# Side-chain replacements in a minibinder against an Enterococcus macro domain

The target was a macro domain-containing protein from Enterococcus.

Target sequence: MINIILGDITKLAFHVDAIVNAANAQLIPGGGVDGAINRAAGPELGKAMAQIGGTPTGTAVITPAYKLNAEYVIHTVGPIYRDGKHGEEAQLYAAYEAVFALAHEKGIHSLATPIISAGVYHYPKEEAARILYEVASRKENEDLQVNIVVIRESWLPIFEKLKE

Starting binder sequence: QTVVEKVAEFLRELVEENKSLFSESDLEQFEITVEAFEKNPGNLVFILQWILGLAEEHEENREQYKKILLAFAEYFIQNGFSDDVKKIAESL

This is the structural model for those sequences.
Amino acid sequence: MINIILGDITKLAFHVDAIVNAANAQLIPGGGVDGAINRAAGPELGKAMAQIGGTPTGTAVITPAYKLNAEYVIHTVGPIYRDGKHGEEAQLYAAYEAVFALAHEKGIHSLATPIISAGVYHYPKEEAARILYEVASRKENEDLQVNIVVIRESWLPIFEKLKE
Amino acid sequence: QTVVEKVAEFLRELVEENKSLFSESDLEQFEITVEAFEKNPGNLVFILQWILGLAEEHEENREQYKKILLAFAEYFIQNGFSDDVKKIAESL
């Protein structure tokens, strides 16, 4: 089941089993949603990320969620978008596939996710939304509640079109 | 004293001078980013992202955080990191 939520992923009014973080490959607290998640979770999240020490683009790792309203954070690294000819699409698919694989491995039944790479990594909005929606809609993920959290109303028409 | 050590000292002093703007969690995250910079100066991006994130999240102290961001950026530029700062500004 896929829900589209206009809001702040760090201030959800409901509990989810996991929050997805748009991480960098060094797993150093950075900008955008990664910075917001780290600030809301408290400093133990950044220490846990540092202990892992990094994860490649197109992969994911998992930590506790600490002060967030979740049990886990799944950190995934999406591509920095250049021109779409440097494997960006395959890497973004791989990032989401890794998130959902970890969700299944950990027995996660609900998650909240931003749109990976669509912020400071400049992935084109329509394509980033399409890839997320496509992977989340796969049959193996049908029993997972996926809450796609967006901070701007401009995302809503994009997802309405994808539902068609 | 290396250039990296000089810059890290400046950043820590500026944050300490403005300590009332930062929670203890903010200061701990700052230290993670400065230590990352000391190990690999290309990680200066995370310092700039840390202070920019505070400016974006907190309306009340936004102008004070922006002043700190600019002071960080200017000091990086003055100490040989101008290409790094320009690349980061283009991506932000």

All structures and binding effects described here were predicted by computation, and none were measured.

## Trial 1: F46Y+Q49E

The predicted effect of F46Y+Q49E on binding was detrimental. In the starting binder's third helix, Phe46 lay against the target's Asn24 and Ile28, while Gln49 rested on the target's Gly30 and Gly31 and hydrogen-bonded to the Gly31 backbone. The replacements added a hydroxyl and a negative charge beside this loop. The variant could not be placed reliably on the target, and neither replacement could be singled out.

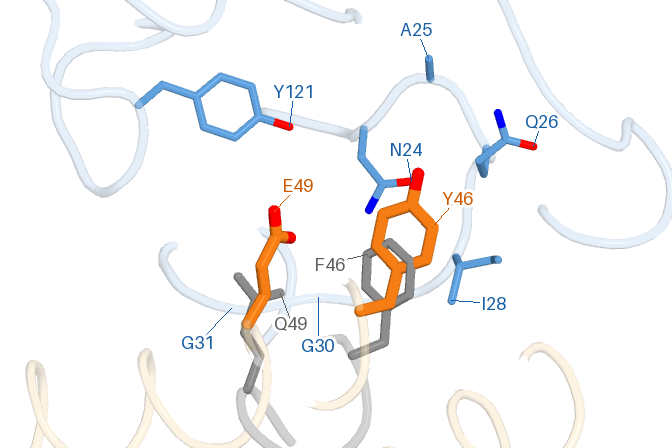
F46Y+Q49E near target Asn24, Gln26, Ile28, Gly30 and Gly31, with old side chains in gray, new ones in orange and target residues in blue. Throughout, dashed lines are the polar contacts of just the one model drawn; the text follows the consensus of the predictions, so the two can differ.

## Trial 2: Q49E+S91L

With Q49E+S91L, predicted affinity diminished versus the running best, still the starting design. Ser91, in the binder's fifth helix, had made a backbone hydrogen bond to the target's His122. Leucine retains that backbone but adds hydrophobic bulk. No dependable complex emerged to show whether this or the charge at binder position 49 was responsible.

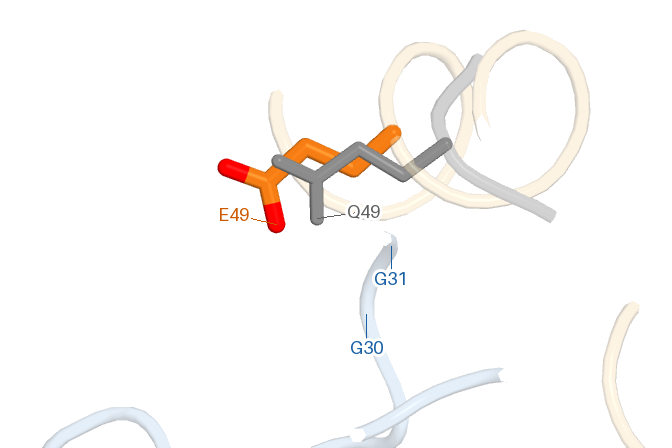
Q49E beside target Gly30 and Gly31.

## Trial 3: A36Y+F46I

The A36Y+F46I variant was predicted to bind less tightly than the running best. Binder Ala36, in the second helix, and Phe46 both touched the target's Ile28. Tyrosine may have crowded that residue, or branched isoleucine may have covered it less well than a flat ring, but the binding geometry was too uncertain to tell.

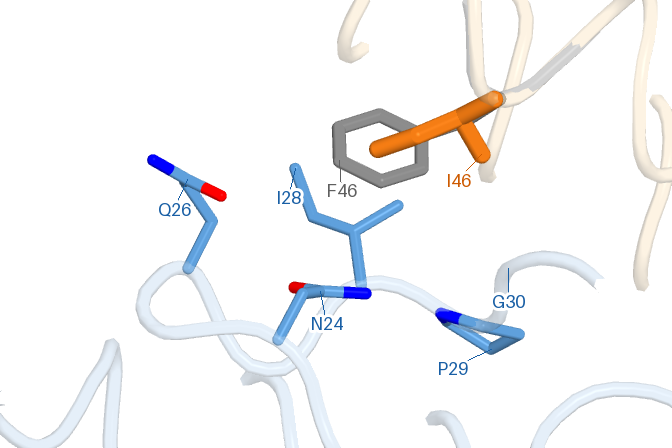
F46I near target Asn24, Ile28 and Gly30, with the variant laid onto the earlier design's pose.

## Trial 4: D26E+L54F

Bearing D26E+L54F, the binder was expected to bind less strongly. Its Asp26, in the second helix, had only grazed the target's Arg39, whereas Leu54, in the third, lay against it. Both replacements enlarged side chains around this arginine. Crowding was plausible, although no reliable pose supported that inference.

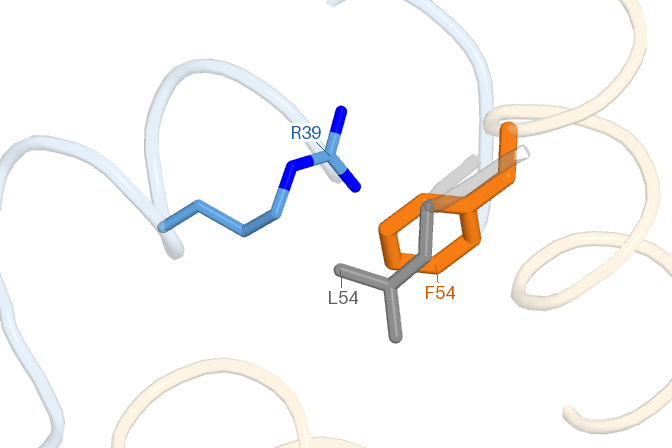
L54F beside target Arg39.

## Trial 5: Q29L+Q49E

The modelled effect of Q29L+Q49E was strongly favorable. Gln29, in the binder's second helix, had touched the target's Asn38 and hydrogen-bonded to its backbone. Leu29 gave up that bond but nestled against the target's Pro29, Asn38 and Arg39. A proline ring and the aliphatic stem of an arginine offer nonpolar surface that suits leucine.

Binder Glu49 kept glutamine's contacts with the target's Gly30 and Gly31, including the backbone hydrogen bond. Since Q49E had also appeared in two weaker variants, Leu29 was the likelier source of the gain, though it was not tested alone. Both replacements were carried forward in the new running best.

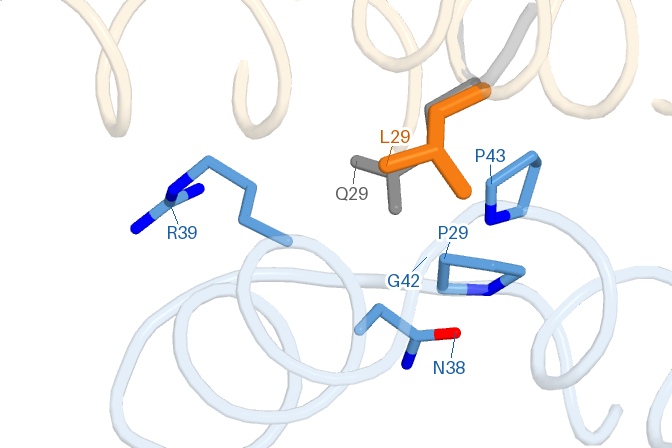
Q29L among target Pro29, Asn38, Arg39, Gly42 and Pro43.

## Trial 6: G53S+S91Q

After G53S+S91Q, predicted affinity fell far below that of the running best. Gly53, in the binder's third helix, had scarcely reached the target's Arg39. Ser53 hydrogen-bonded to it and touched the target's Gly31, but binder Glu49 lost its packing against Gly31, and binder Glu57 its packing against Arg39. Binder position 91 only brushed the target's His122 with either side chain. The serine may have displaced more useful contacts than it supplied, so a new hydrogen bond was no guarantee of improvement.

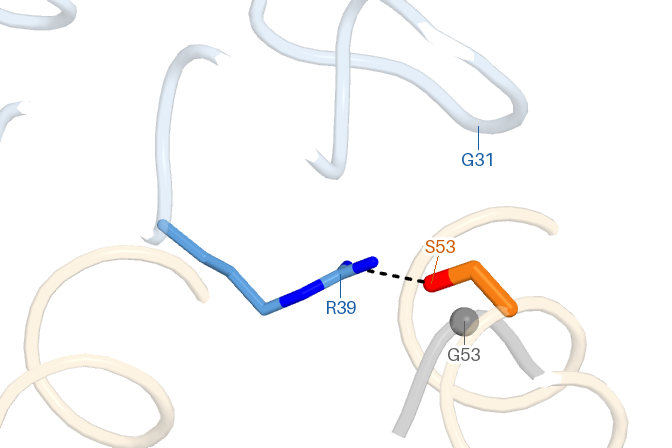
G53S near target Gly31 and Arg39.

## Trial 7: I32L+T33L

The I32L+T33L variant was computed to bind far less tightly than the running best. Ile32, in the binder's second helix, had fitted against the target's Pro29, Gly46 and Lys47, and Leu32 no longer reached Pro29. Binder Leu33, like the threonine before it, made only glancing contact.

Nearby, binder Glu28 lost its salt bridge to the target's Lys47, and binder Leu29 drew away from the target's Asn38 and Arg39. Altered branching or added bulk may have unseated the helix, suggesting that shape mattered here as well as hydrophobicity.

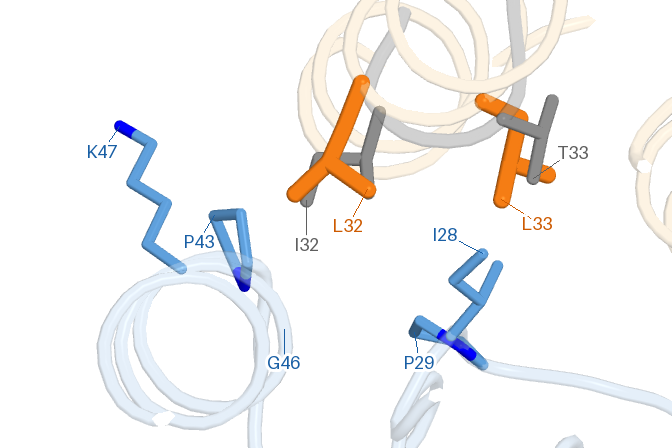
I32L+T33L near target Ile28, Pro29, Gly46 and Lys47.

## Trial 8: E28T+I32Q

Carrying E28T+I32Q, the binder was predicted to bind much less strongly. Its Glu28 had lain against the target's Pro43 and paired with Lys47, despite the like charge of the target's Glu44 nearby. Threonine is too short and lacks the charge to reproduce that salt bridge, while glutamine put a polar amide where binder Ile32 had packed. Either could explain the loss, and no trustworthy pose was obtained.

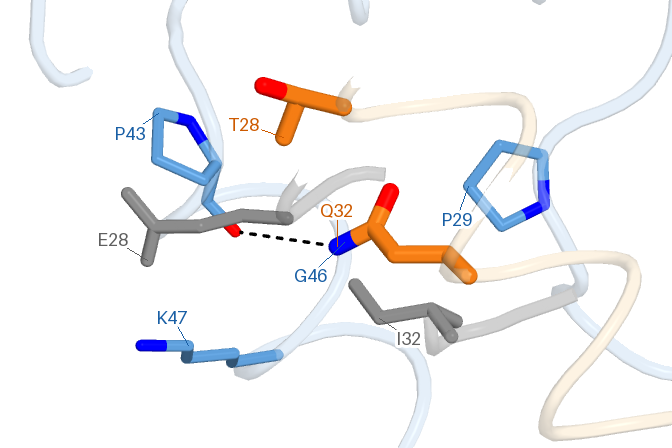
E28T+I32Q near target Pro29, Pro43, Gly46 and Lys47.

## Trial 9: S25D+Y75E

The computed effect of S25D+Y75E on binding was favorable. Ser25, in the binder's second helix, had merely skimmed the target's Arg39, Gly42 and Pro43. Asp25 settled against Pro43 and formed a salt bridge with the target's Lys67. Binder position 75, in the fourth helix, had no persistent target contact before or after. The new charge pair was therefore the more evident explanation, although an indirect contribution from Glu75 remained possible. Both replacements passed into the running best.

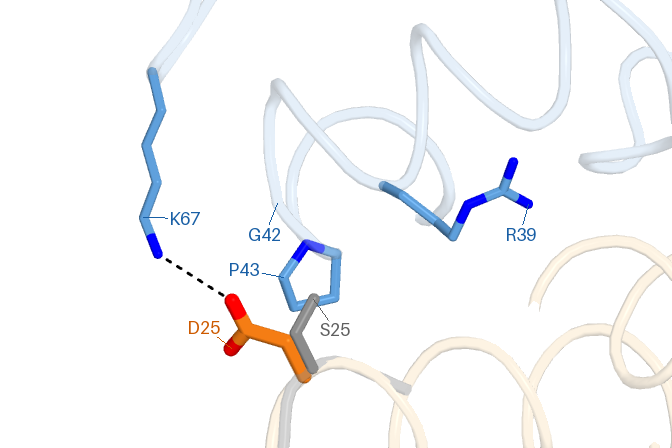
S25D near target Arg39, Gly42, Pro43 and Lys67.

## Trial 10: E28F+F46M

With E28F+F46M, modelled affinity diminished sharply versus the running best. Phenylalanine at binder position 28 removed the like charge near the target's Glu44, but also the partner of its Lys47. Flexible methionine replaced the binder's Phe46 ring, which in the running best spanned the target's Asn24, Gln26, Ile28 and Gly30. The complex could not be modelled with confidence, leaving the two effects unresolved.

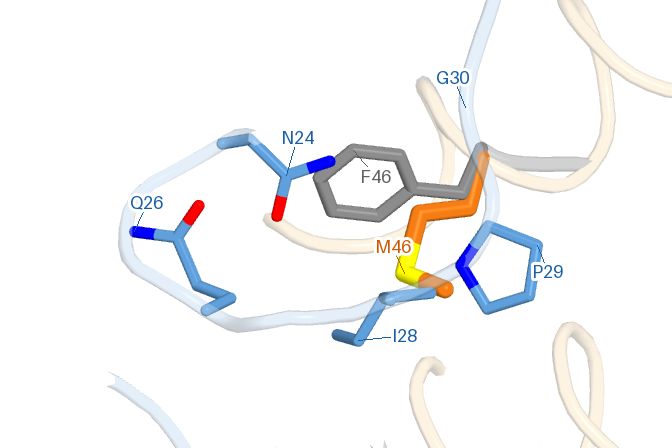
F46M near target Asn24, Gln26, Ile28 and Gly30, with the variant superposed on the earlier design's pose.

## Trial 11: F46Y+Q78K

The F46Y+Q78K variant was predicted to bind about as tightly as the running best, which was retained. Binder Tyr46 preserved the ring's contacts with the target's Asn24, Ile28 and Gly30, and hydrogen-bonded to Gln26, where phenylalanine had simply packed. Binder position 78, in the fourth helix, made no lasting target contact with either residue. The hydrogen bond may only have repaid the cost of taking polar groups out of water.

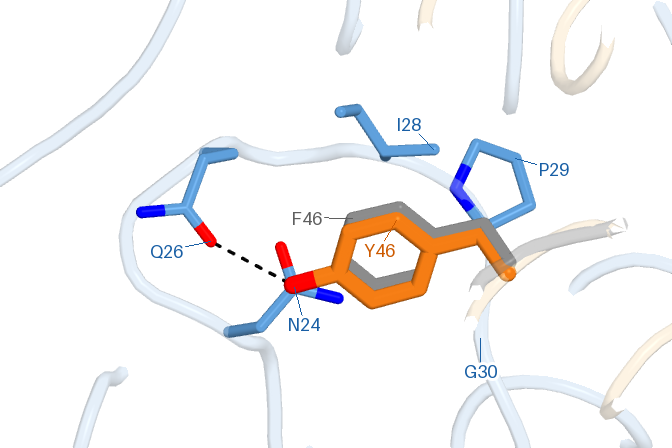
F46Y beside target Asn24, Gln26, Ile28 and Gly30.

## Trial 12: F46Y+H58N

Bearing F46Y+H58N, the binder was expected to bind with essentially unchanged strength, and the variant was not adopted. Its Tyr46 again hydrogen-bonded to the target's Gln26, while position 58, in a binder loop, had no stable target contact as histidine or asparagine. Tyrosine thus appeared tolerated in this background. The loss in the first trial may have reflected the accompanying Q49E or the different interface of the starting binder.

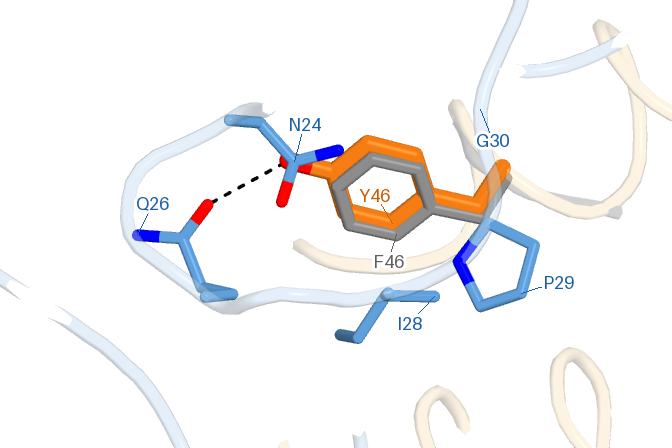
F46Y among target Asn24, Gln26, Ile28, Pro29 and Gly30.

## Trial 13: D25E+F46W

The predicted effect of D25E+F46W was severely detrimental. Glutamate kept the charge of binder Asp25 but extended its reach, possibly spoiling the pairing with the target's Lys67. Tryptophan at binder position 46 may have been too large for the loop around the target's Ile28. Without a credible pose, both explanations remained conjectures.

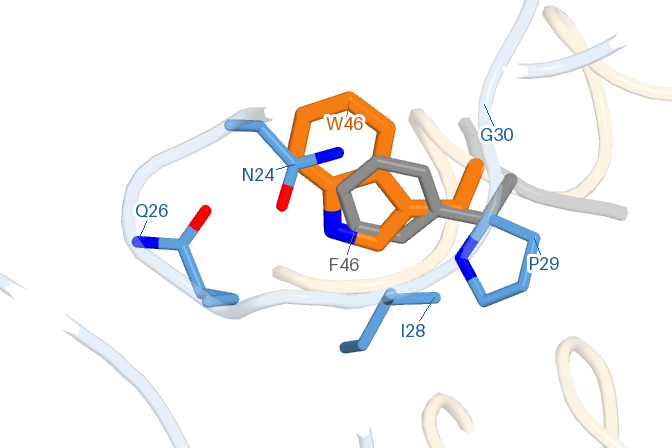
F46W near target Asn24, Gln26, Ile28 and Gly30.

## Trial 14: I32E+E57Q

Following I32E+E57Q, computed affinity dropped steeply relative to the running best. Glutamate introduced a charge where binder Ile32 had covered the target's Pro29 and Gly46, and the nearby target Lys47 evidently did not rescue the variant. In the binder's third helix, neutral Gln57 could not keep the salt bridge from Glu57 to the target's Arg39. Both changes were plausibly costly, but no well-defined complex resulted.

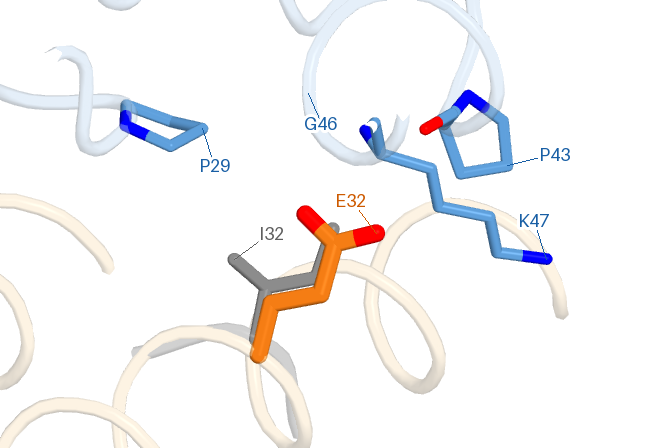
I32E near target Pro29, Gly46 and Lys47, with the variant laid onto the earlier design's pose.

## Trial 15: D25I+E57D

The D25I+E57D variant was modelled as binding far less tightly than the running best. Binder Ile25 lay against the target's Gly42 and Pro43 but could not pair with Lys67. The shorter binder Asp57 kept the salt bridge to the target's Arg39 without glutamate's packing.

Binder Leu29 also lost the target's Pro43, and binder Ile32 lost the target's Lys47. Binder Glu28 moved away from the like-charged target Glu44, but any relief was apparently insufficient.

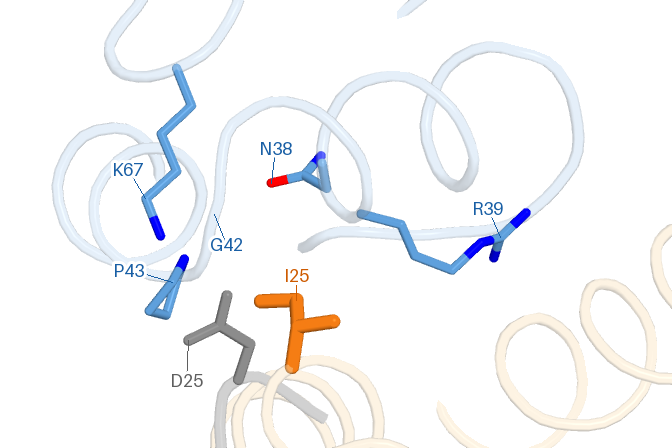
D25I near target Gly42, Pro43 and Lys67.

## Trial 16: T33F+F46I

With T33F+F46I in place, the binder was predicted to bind much less strongly. Its Thr33 had only just reached the target's Pro29, and a phenyl ring may not have fitted there. Isoleucine again removed the aromatic face at binder position 46. As in the third trial, the pose was uncertain and a bulky second replacement shared the possible blame.

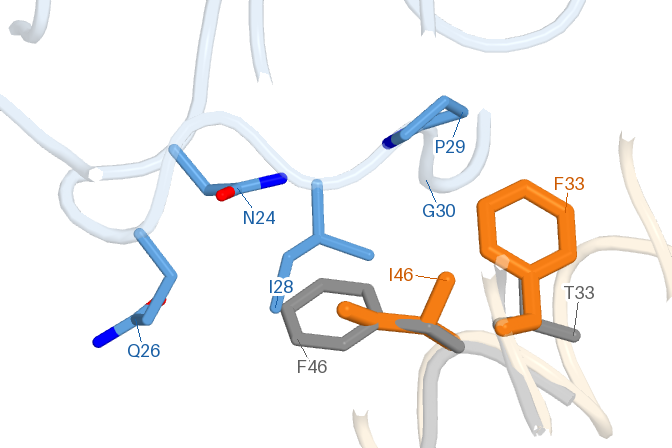
T33F+F46I near target Asn24, Gln26, Ile28, Pro29 and Gly30, with the variant superposed on the earlier design's pose.

## Trial 17: D25P+E57D

The expected effect of D25P+E57D on binding was strongly detrimental. Binder Pro25 held no consistent target contact, forfeiting both Pro43 and Lys67, and binder Asp57 again paired with the target's Arg39 without packing against it. Binder Glu28 parted from the target's Glu44 and Lys47, and binder Leu29 from the target's Pro43. These losses suggested a shift of the second helix, although the recurring E57D prevented assigning the outcome to proline alone.

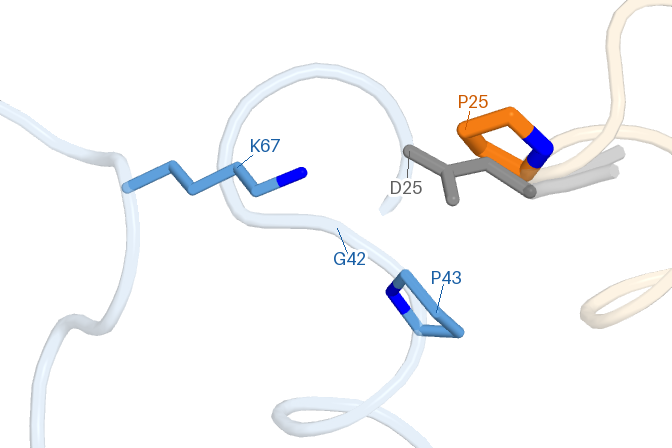
D25P near target Gly42, Pro43 and Lys67.

## The final design: S25D+Q29L+Q49E+Y75E

The best design overall arose in the ninth trial. It was predicted to bind far better than the starting binder, through a confidently modelled interface.

Final binder sequence: QTVVEKVAEFLRELVEENKSLFSEDDLELFEITVEAFEKNPGNLVFILEWILGLAEEHEENREQYKKILLAFAEEFIQNGFSDDVKKIAESL

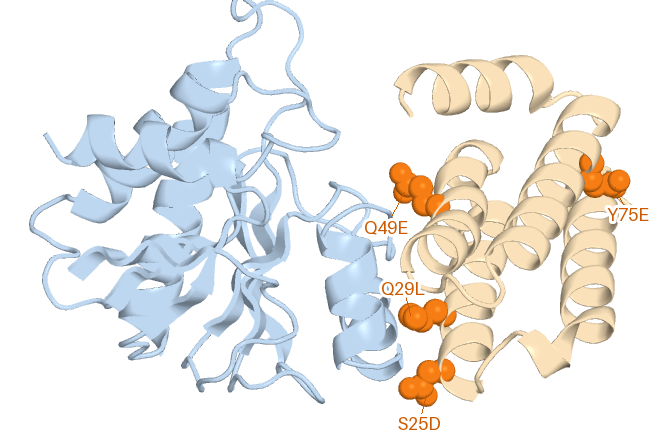
The final complex, with the target in pale blue, the binder in pale orange and side chains that differ from the start as orange spheres.

## What the predictions favored

The modelled interface rested on the binder's second and third helices. At its center, the predictions favored aliphatic side chains of particular shape: Leu29 against the target's Pro29, Asn38, Arg39 and Pro43, and Ile32 against the target's Pro29, Gly46 and Lys47. Binder Ala36 and Asn43 flanked the target's Ile28, which was best covered by phenylalanine or tyrosine at binder position 46. Binder Glu49 hydrogen-bonded to the backbone of the target's Gly31, as glutamine had also done.

Around this center, the predictions favored acidic residues facing the target's basic ones. Binder Asp25 paired with Lys67, binder Glu28 with Lys47, and binder Glu57 with Arg39. Length appeared to matter along with charge, with aspartate preferred at position 25 and glutamate at 57.

The predictions disfavored variants that removed these charges, replaced binder Ile32 with leucine or a polar residue, put isoleucine, methionine or tryptophan at binder position 46, or added bulk at binder positions 33, 36, 53 or 54. Because every replacement was tested in a pair, these preferences remained inferences about the individual positions.